Target, a DUF3558 domain-containing protein from Mycobacteriaceae: MVRRFALTAVAALAAVPSLAFSPTSSAEPADPTFRPCDWVTVAEASDILGKPVSPTPSDDQVGSNDPQCFYAVTGDNTGLGISSELLLPGASAVDANTRLANAAAAPGAEAVNGLGLDAVCVYEPNVTPPSTTIVVLLDGGRVFRSTAAYEFCDTVERFARTAITRLPA

Starting design, a 73-residue minibinder: DKDEEFRRSFYRLKDRVEEYLDIYEAEGPEAASDLLKEIEKEFEALMGDPELAEDAVRQLAMLQHRVITERIV

Structure prediction before any mutation:
């Protein structure tokens, strides 16, 4: 019976050094920088909001568990805009399923169909400024989240549907 | 100086936002509600300054945005 071990038997005799050979990641590792302002283009965000925007990223740092971009409305210093946020495992003690459940339990929560594994939109008219947040459960313990002041669920849903197609693997 | 005054106000407000988020997480929204009201007033006061540079307004908006998003946990 010829096994795969016939090929890996050479590895068993000398392969241990080859496996240790893998730590050549001592070469400058690929910078896994997220580009959260690339998931939705400025033109797309502007079209969704109906207003010109300028992106303000969080720092694109290696190892970030919560990369985000804020698309600020320009030309009117009201502080309006829409956010793009990817919450990775380890972003907080709250896991992705719990985040979705908390959003679903919030007053004004609405289920959103056909987006990620599951999604909920929460309109908060009684906060200042009145705002709306969508929470999208993704595979791998991730959540995509978007919030916009003075907006409604249709706006953040459009934003999330655009962004989801471009998130890093 | 206007830039220095803004910087002080911004970092004071940022510290208050961090305190609010800590209380909210540890004790819930009711316990944090008075601080939230103070924070909201301070955001309105700073953002209402017509002489703020556009970049300063964006920094305030991003900080305010944290307060909004962390309430849905």
């Amino acid at each position: 019976m010829v096994r795969r071990f016939a090929l890996t038997a050479v590895a068993a005799l000398a392969a241990v050094p080859s496996l240790a050979f893998s730590p050549t990641s001592s070469a400058e590792p690929a910078d896994p920088t997220f580009r959260p302002c690339d998931w939705v283009t400025v033109a797309e965000a502007s079209d969704i909001l109906g207003k010109p925007v300028s992106p303000t990223p969080s720092d694109d740092q290696v190892g970030s568990n919560d990369p985000q971009c804020f698309y600020a409305v320009t030309g009117d210093n009201t502080g309006l805009g829409i956010s793009s946020e990817l919450l990775l495992p380890g972003a907080s003690a709250v896991d992705a399923n719990t985040r979705l459940a908390n959003a679903a339990a919030a007053p004004g929560a609405e289920a959103v169909n056909g987006l990620g594994l599951d999604a909920v939109c929460v309109y908060e008219p009684n906060v200042t400024p009145p705002s709306t947040t969508i929470v999208v459960l993704l595979d791998g313990g991730r959540v995509f989240r978007s919030t916009a002041a003075y907006e409604f669920c249709d706006t953040v849903e459009r934003f999330a549907r655009t962004a989801i197609t471009r998130l890093p693997a | 100086d206007k830039d220095e005054e803004f910087r002080r106000s911004f970092y004071r407000l940022k510290d208050r936002v961090e305190e609010y988020l800590d209380i909210y997480e540890a004790e819930g929204p009711e316990a944090a509600s008075d601080l939230l009201k103070e924070i909201e007033k301070e955001f309105e006061a700073l953002m209402g300054d017509p002489e703020l540079a556009e970049d300063a307004v964006r920094q305030l908006a991003m900080l305010q945005h944290r307060v909004i998003t962390e309430r849905i946990v």

The site spans a set of target strands bearing Thr56, Phe70, Thr133, Arg145 and Thr147, bordered by helical residues Arg99 to Ala103 and by loops around Asn77 and Pro129. The binder lays its third helix across it, with Ala61, Met62 and His65 on target Phe70, and Ile68 and Ile72 farther along. Every structure and outcome here comes from computer prediction, and none has been measured. Each variant mutates the template, meaning the best design so far, and is compared with it.

Val73Gly, at the binder's C-terminus, is predicted to stabilize the complex. The valine backbone hydrogen-bonds to target Asn102, whereas the glycine backbone bonds to target Arg99 and Arg145. Shedding the side chain may let the chain end, with its negative charge, settle between these arginines. Binder Arg58 also gains a hydrogen bond to target Thr56. This variant becomes the template.

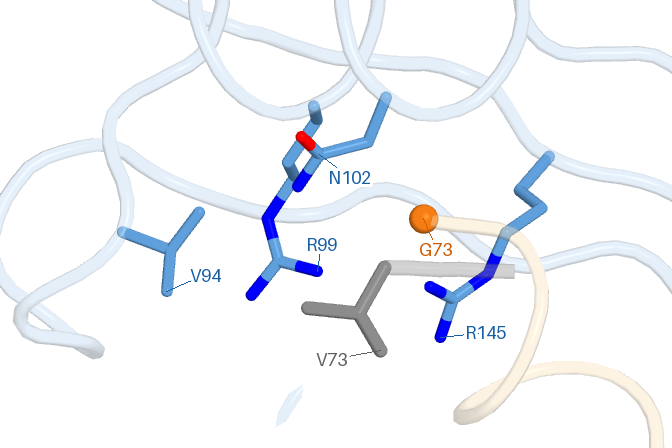
Val73Gly beside target Arg99, Asn102 and Arg145, with the old side chain gray, the new one orange and target residues blue. Throughout, dashed lines are the polar contacts of just the one model drawn; some don't hold up in repeat predictions, and the text doesn't count them.

Val57Lys, early in the third helix, gives a predicted loss. Both side chains lie against target Asn77, so the contacts do not explain it. A compact nonpolar group may suit this loop better than a long, charged one. Val57 stays.

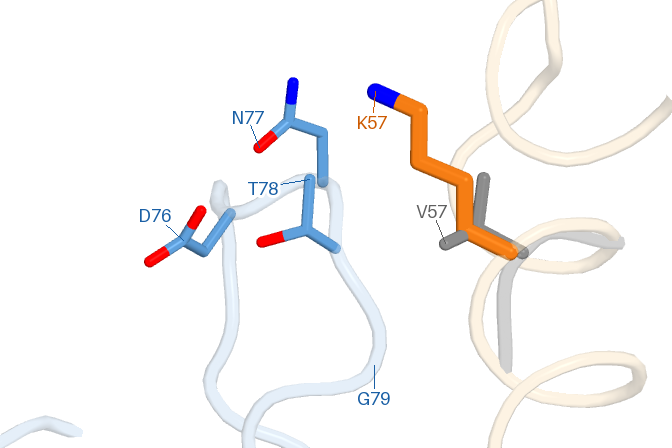
Val57Lys next to target Asp76, Asn77 and Thr78.

Together, Glu40Lys, Met62Glu and Ile72Phe are predicted to destabilize the complex. Position 40, in the second helix, only grazes target Thr128 either way. Glu62 keeps methionine's contact with target Phe70 but loses target Thr56 and Val62, and Phe72 gives up target Glu124 while its backbone bonds to target Asn102. Placing a charge against an aromatic ring could be costly, but no mutation is isolated, and none is kept.

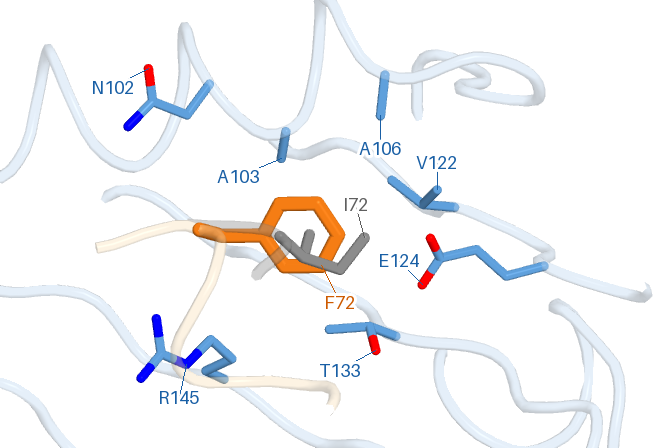
Ile72Phe among target Asn102, Ala103, Val122 and Thr133.

Combining Leu52Met, Glu54Ile and Arg71Gly brings a large predicted loss, and the binder can no longer be placed reliably. In the template, the backbone of loop residue Leu52 bonds to target Asn77, Glu54 bonds to the backbone of target Gly75, and Arg71 brushes target Glu124 and Val127. Glycine may weaken the third helix, though the cause cannot be singled out.

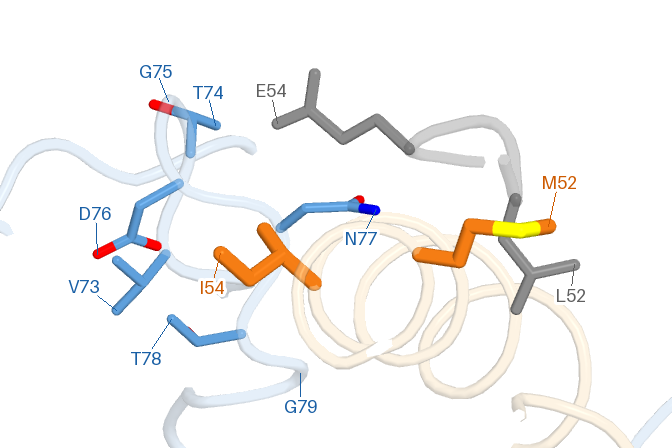
Glu54Ile and Leu52Met, overlaid on the template's pose, near target Thr74, Gly75 and Asn77.

Glu70Phe leaves predicted stability about the same. The glutamate, late in the third helix, forms a salt bridge with target Arg145 but also sits near the like charge of target Glu85. Phenylalanine makes no lasting contact, so removing an attraction and a repulsion together may cancel out. The template keeps Glu70.

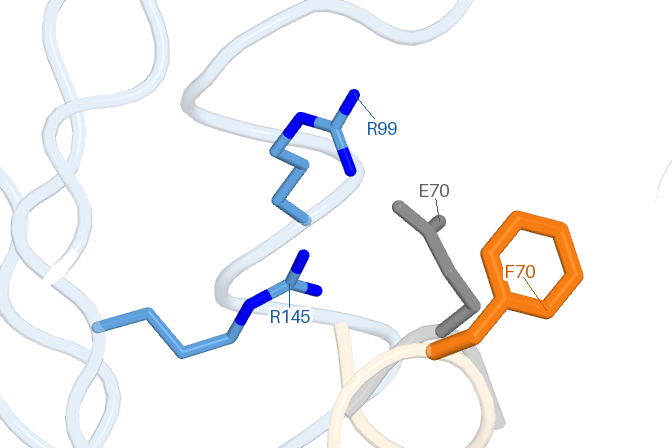
Glu70Phe near target Arg99 and Arg145.

The set Glu54Leu, Arg71Lys and Ile72Gln is predicted to destabilize the complex greatly, leaving no dependable binding geometry. It changes the glutamate at target Gly75 and the arginine near target Val127, and puts a polar amide where isoleucine meets target Ala103, Val122 and Thr133. That amide may fit poorly on a largely nonpolar patch, but the three effects cannot be separated.

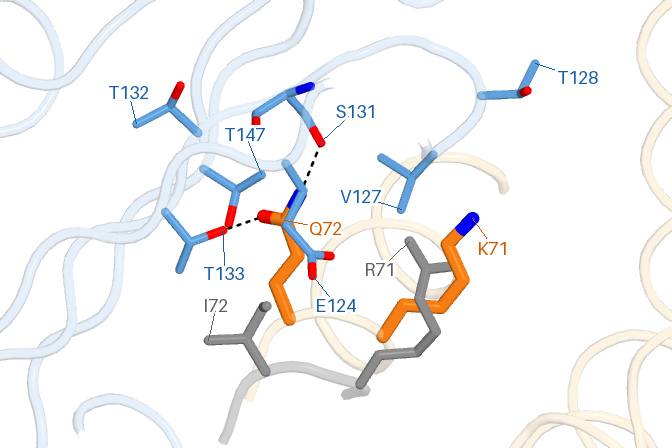
Ile72Gln and Arg71Lys with target Glu124, Val127 and Thr133.

A predicted loss follows from Lys14His, Met47Ser and Ala53Phe. Lys14, in the first helix, rests against target Gln61 and Val62. Met47, in the second, skims target Thr78 and Gly79, and loop residue Ala53 skims target Asn77. None of the replacements holds a steady contact, so these peripheral positions may matter collectively.

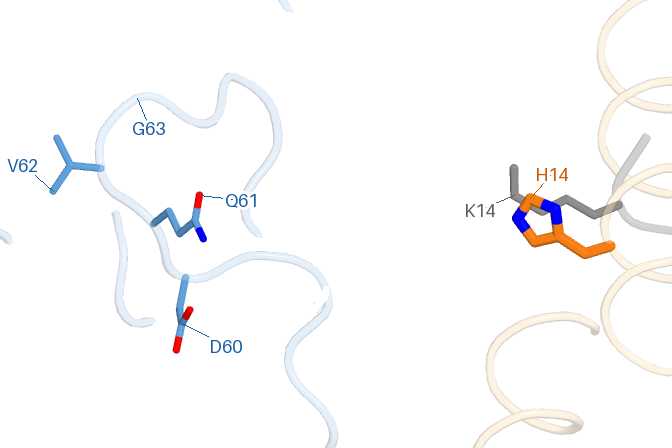
Lys14His beside target Gln61 and Val62.

Arg58Met is predicted to destabilize the complex. Arginine, in the third helix, lies over target Thr56 and Ala72 and hydrogen-bonds to the threonine. Methionine keeps the alanine contact but trades the threonine for target Ser54, while binder Ile68 slips off target Ser131. Losing touch with target Thr56 is a plausible cause.

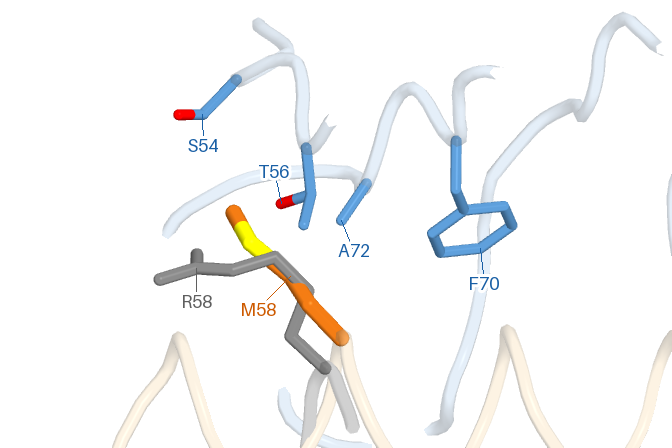
Arg58Met over target Ser54, Thr56 and Ala72.

With Ile68Phe, the result is a predicted loss. Isoleucine nestles among target Pro129, Ser131 and Thr147, whereas phenylalanine reaches only the proline, and binder Gln64 loses its own contact with that proline. The rigid ring seems too bulky for this space, so Ile68 stays.

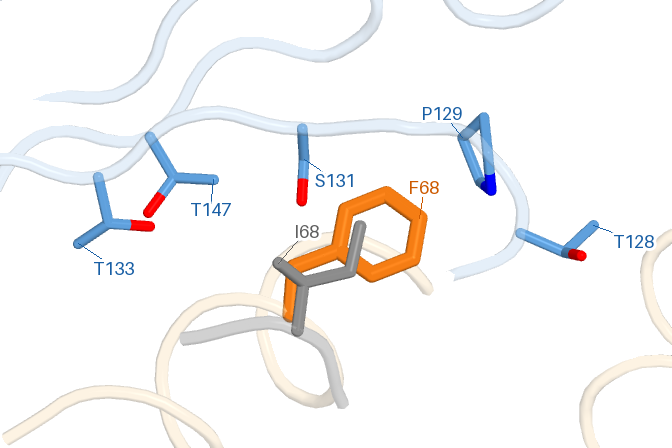
Ile68Phe among target Pro129, Ser131 and Thr147.

Gly73Asp is predicted to destabilize the complex. Aspartate forms salt bridges with target Arg99 and Arg145, but glycine's backbone bonds to them give way to one with target Asn102, as seen with valine. The direct backbone approach may be worth more than the added charge pairing, and Gly73 is retained.

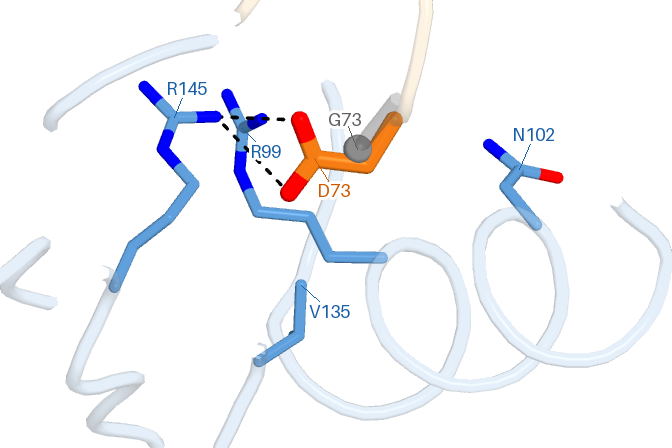
Gly73Asp with target Arg99, Asn102 and Arg145.

Ile72Tyr makes little predicted difference. Tyrosine keeps the contacts with target Ala103, Val122 and Thr133, reaches target Ala106 and hydrogen-bonds to target Glu124. However, the binder shifts, parting its Ile68 from target Pro129 and its Glu70 from target Arg145. The gains and losses appear to balance, and the template is unchanged.

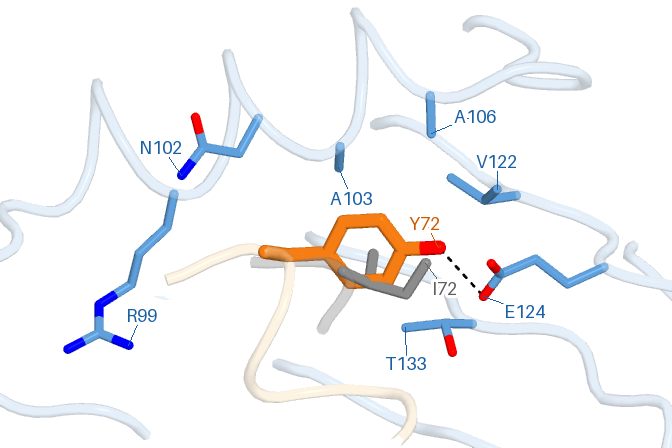
Ile72Tyr among target Ala103, Ala106, Val122, Glu124 and Thr133.

For Arg58Glu, a loss is predicted. Glutamate touches only target Ala72, and binder Ile68 again leaves target Ser131. Since neutral methionine fares similarly, the missing contact with target Thr56 is a simpler explanation than charge reversal. Arg58 stays.

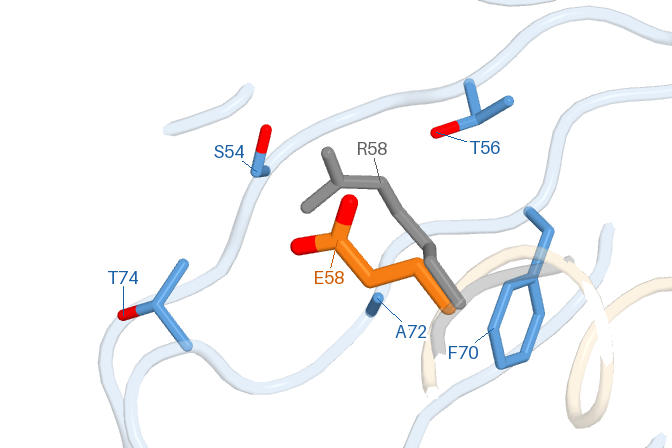
Arg58Glu near target Thr56, Phe70 and Ala72.

Glu54Lys, at the start of the third helix, produces a large predicted gain. Glutamate touches target Thr74 and bonds to the backbone of target Gly75, while lysine has no persistent partner, so local contacts do not explain the result. Elsewhere, binder Glu25, His65 and Thr69 gain hydrogen bonds to target Ala93, Ala149 and Thr147, respectively. Removing a negative charge near target Asp76 may let the helix seat better. Lys54 joins the template.

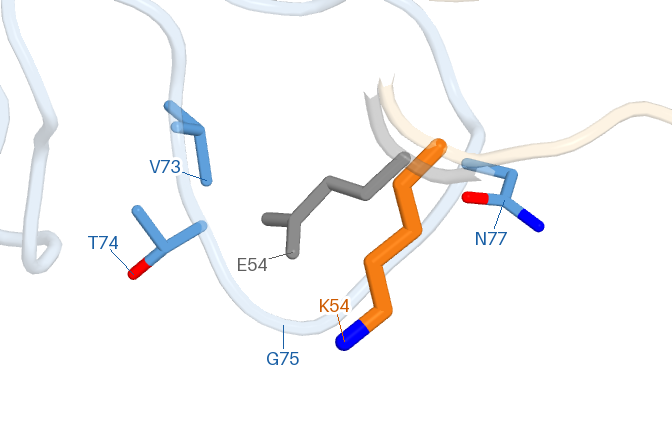
Glu54Lys beside target Thr74, Gly75 and Asn77.

Ile68Leu, Thr69Ser and Ile72Val are jointly predicted to stabilize the complex. Leu68 keeps isoleucine's contacts with target Pro129, Ser131 and Thr147. Ser69 stays against target Arg145 but switches its hydrogen bond from target Thr147 to Glu85. Val72 remains on target Ala103, Val122 and Thr133 while withdrawing from target Glu124. Binder Glu40 and Arg71 now rest on target Thr128 and Val127, suggesting that the trimmer helix face fits more closely. Credit belongs to the set, and all three are carried forward.

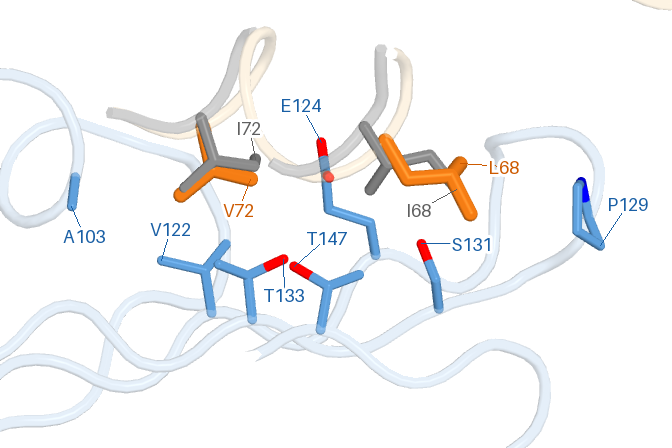
Ile72Val and Ile68Leu against target Ala103, Val122, Pro129, Ser131 and Thr147.

On this template, Arg58Val is predicted to be roughly neutral. Valine gives up the hydrogen bond to target Thr56 and the contact with target Ala72, yet still touches the threonine, unlike methionine or glutamate. Contact with that residue may matter more than the hydrogen bond, although the templates differ between these comparisons. Arg58 remains.

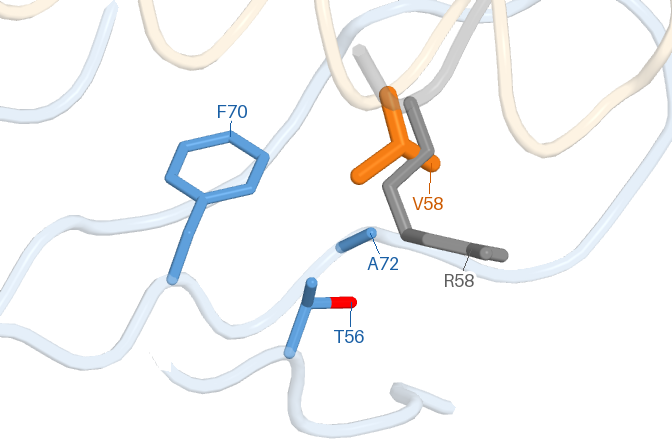
Arg58Val with target Thr56, Phe70 and Ala72.

Leu68Pro, Ser69Thr and Glu70Gln incur a large predicted loss, with the binder's position left uncertain. They replace the leucine against target Pro129, the serine bonded to target Glu85 and the glutamate now paired with target Arg99 and Arg145. Proline, which lacks the amide hydrogen a helix needs, is the likeliest cause, though it is not tested alone.

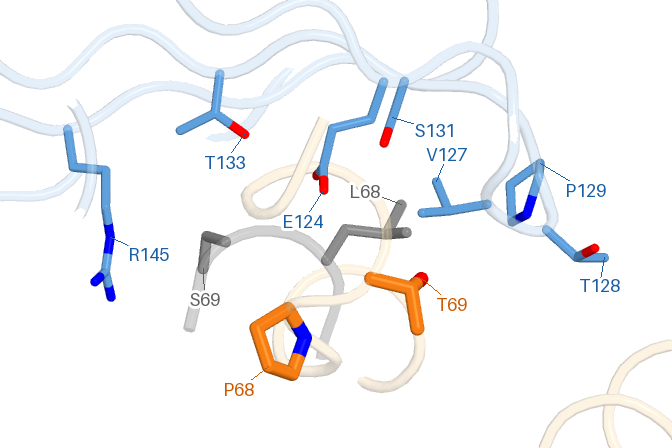
Leu68Pro and Ser69Thr, overlaid on the template's pose, near target Pro129, Ser131 and Arg145.

The best design carries Glu54Lys, Ile68Leu, Thr69Ser, Ile72Val and Val73Gly. It shows a large predicted gain over the start, and its interface is modelled with confidence.

Final design: DKDEEFRRSFYRLKDRVEEYLDIYEAEGPEAASDLLKEIEKEFEALMGDPELAKDAVRQLAMLQHRVLSERVG

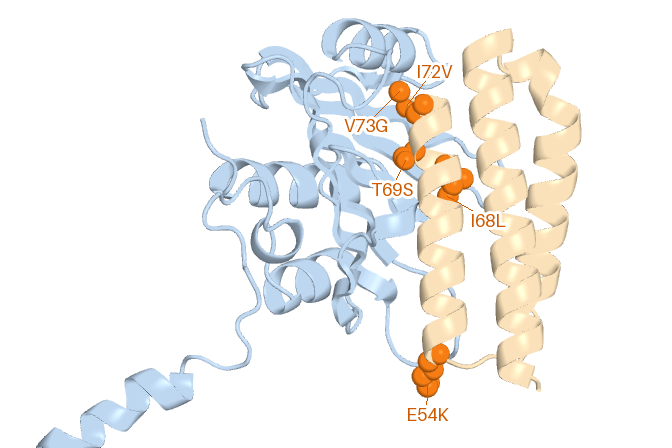
The whole final complex, with the target pale blue, the binder pale orange and side chains that differ from the start as orange spheres.

For this target, the predictions favor an intact third helix with a compact contact face. Binder Ala61, Met62 and His65 cover target Phe70, with the histidine also bonding to the backbones of target Gly81 and Ala149, though none of these is varied alone. On the binder, valine is preferred to lysine at 57, position 58 seems to need a side chain that stays against target Thr56, and lysine is strongly preferred to glutamate at 54. Toward the helix end, the favored combination is aliphatic Leu68 near target Pro129, small polar Ser69 at target Glu85 and nonpolar Val72 on target Ala103 and Val122, although tyrosine is tolerated at 72. A terminal glycine lets the backbone engage target Arg99 and Arg145. The predictions argue against phenylalanine at 68, valine or aspartate at 73 and, less directly, a charge at 62 or proline or glycine within the helix.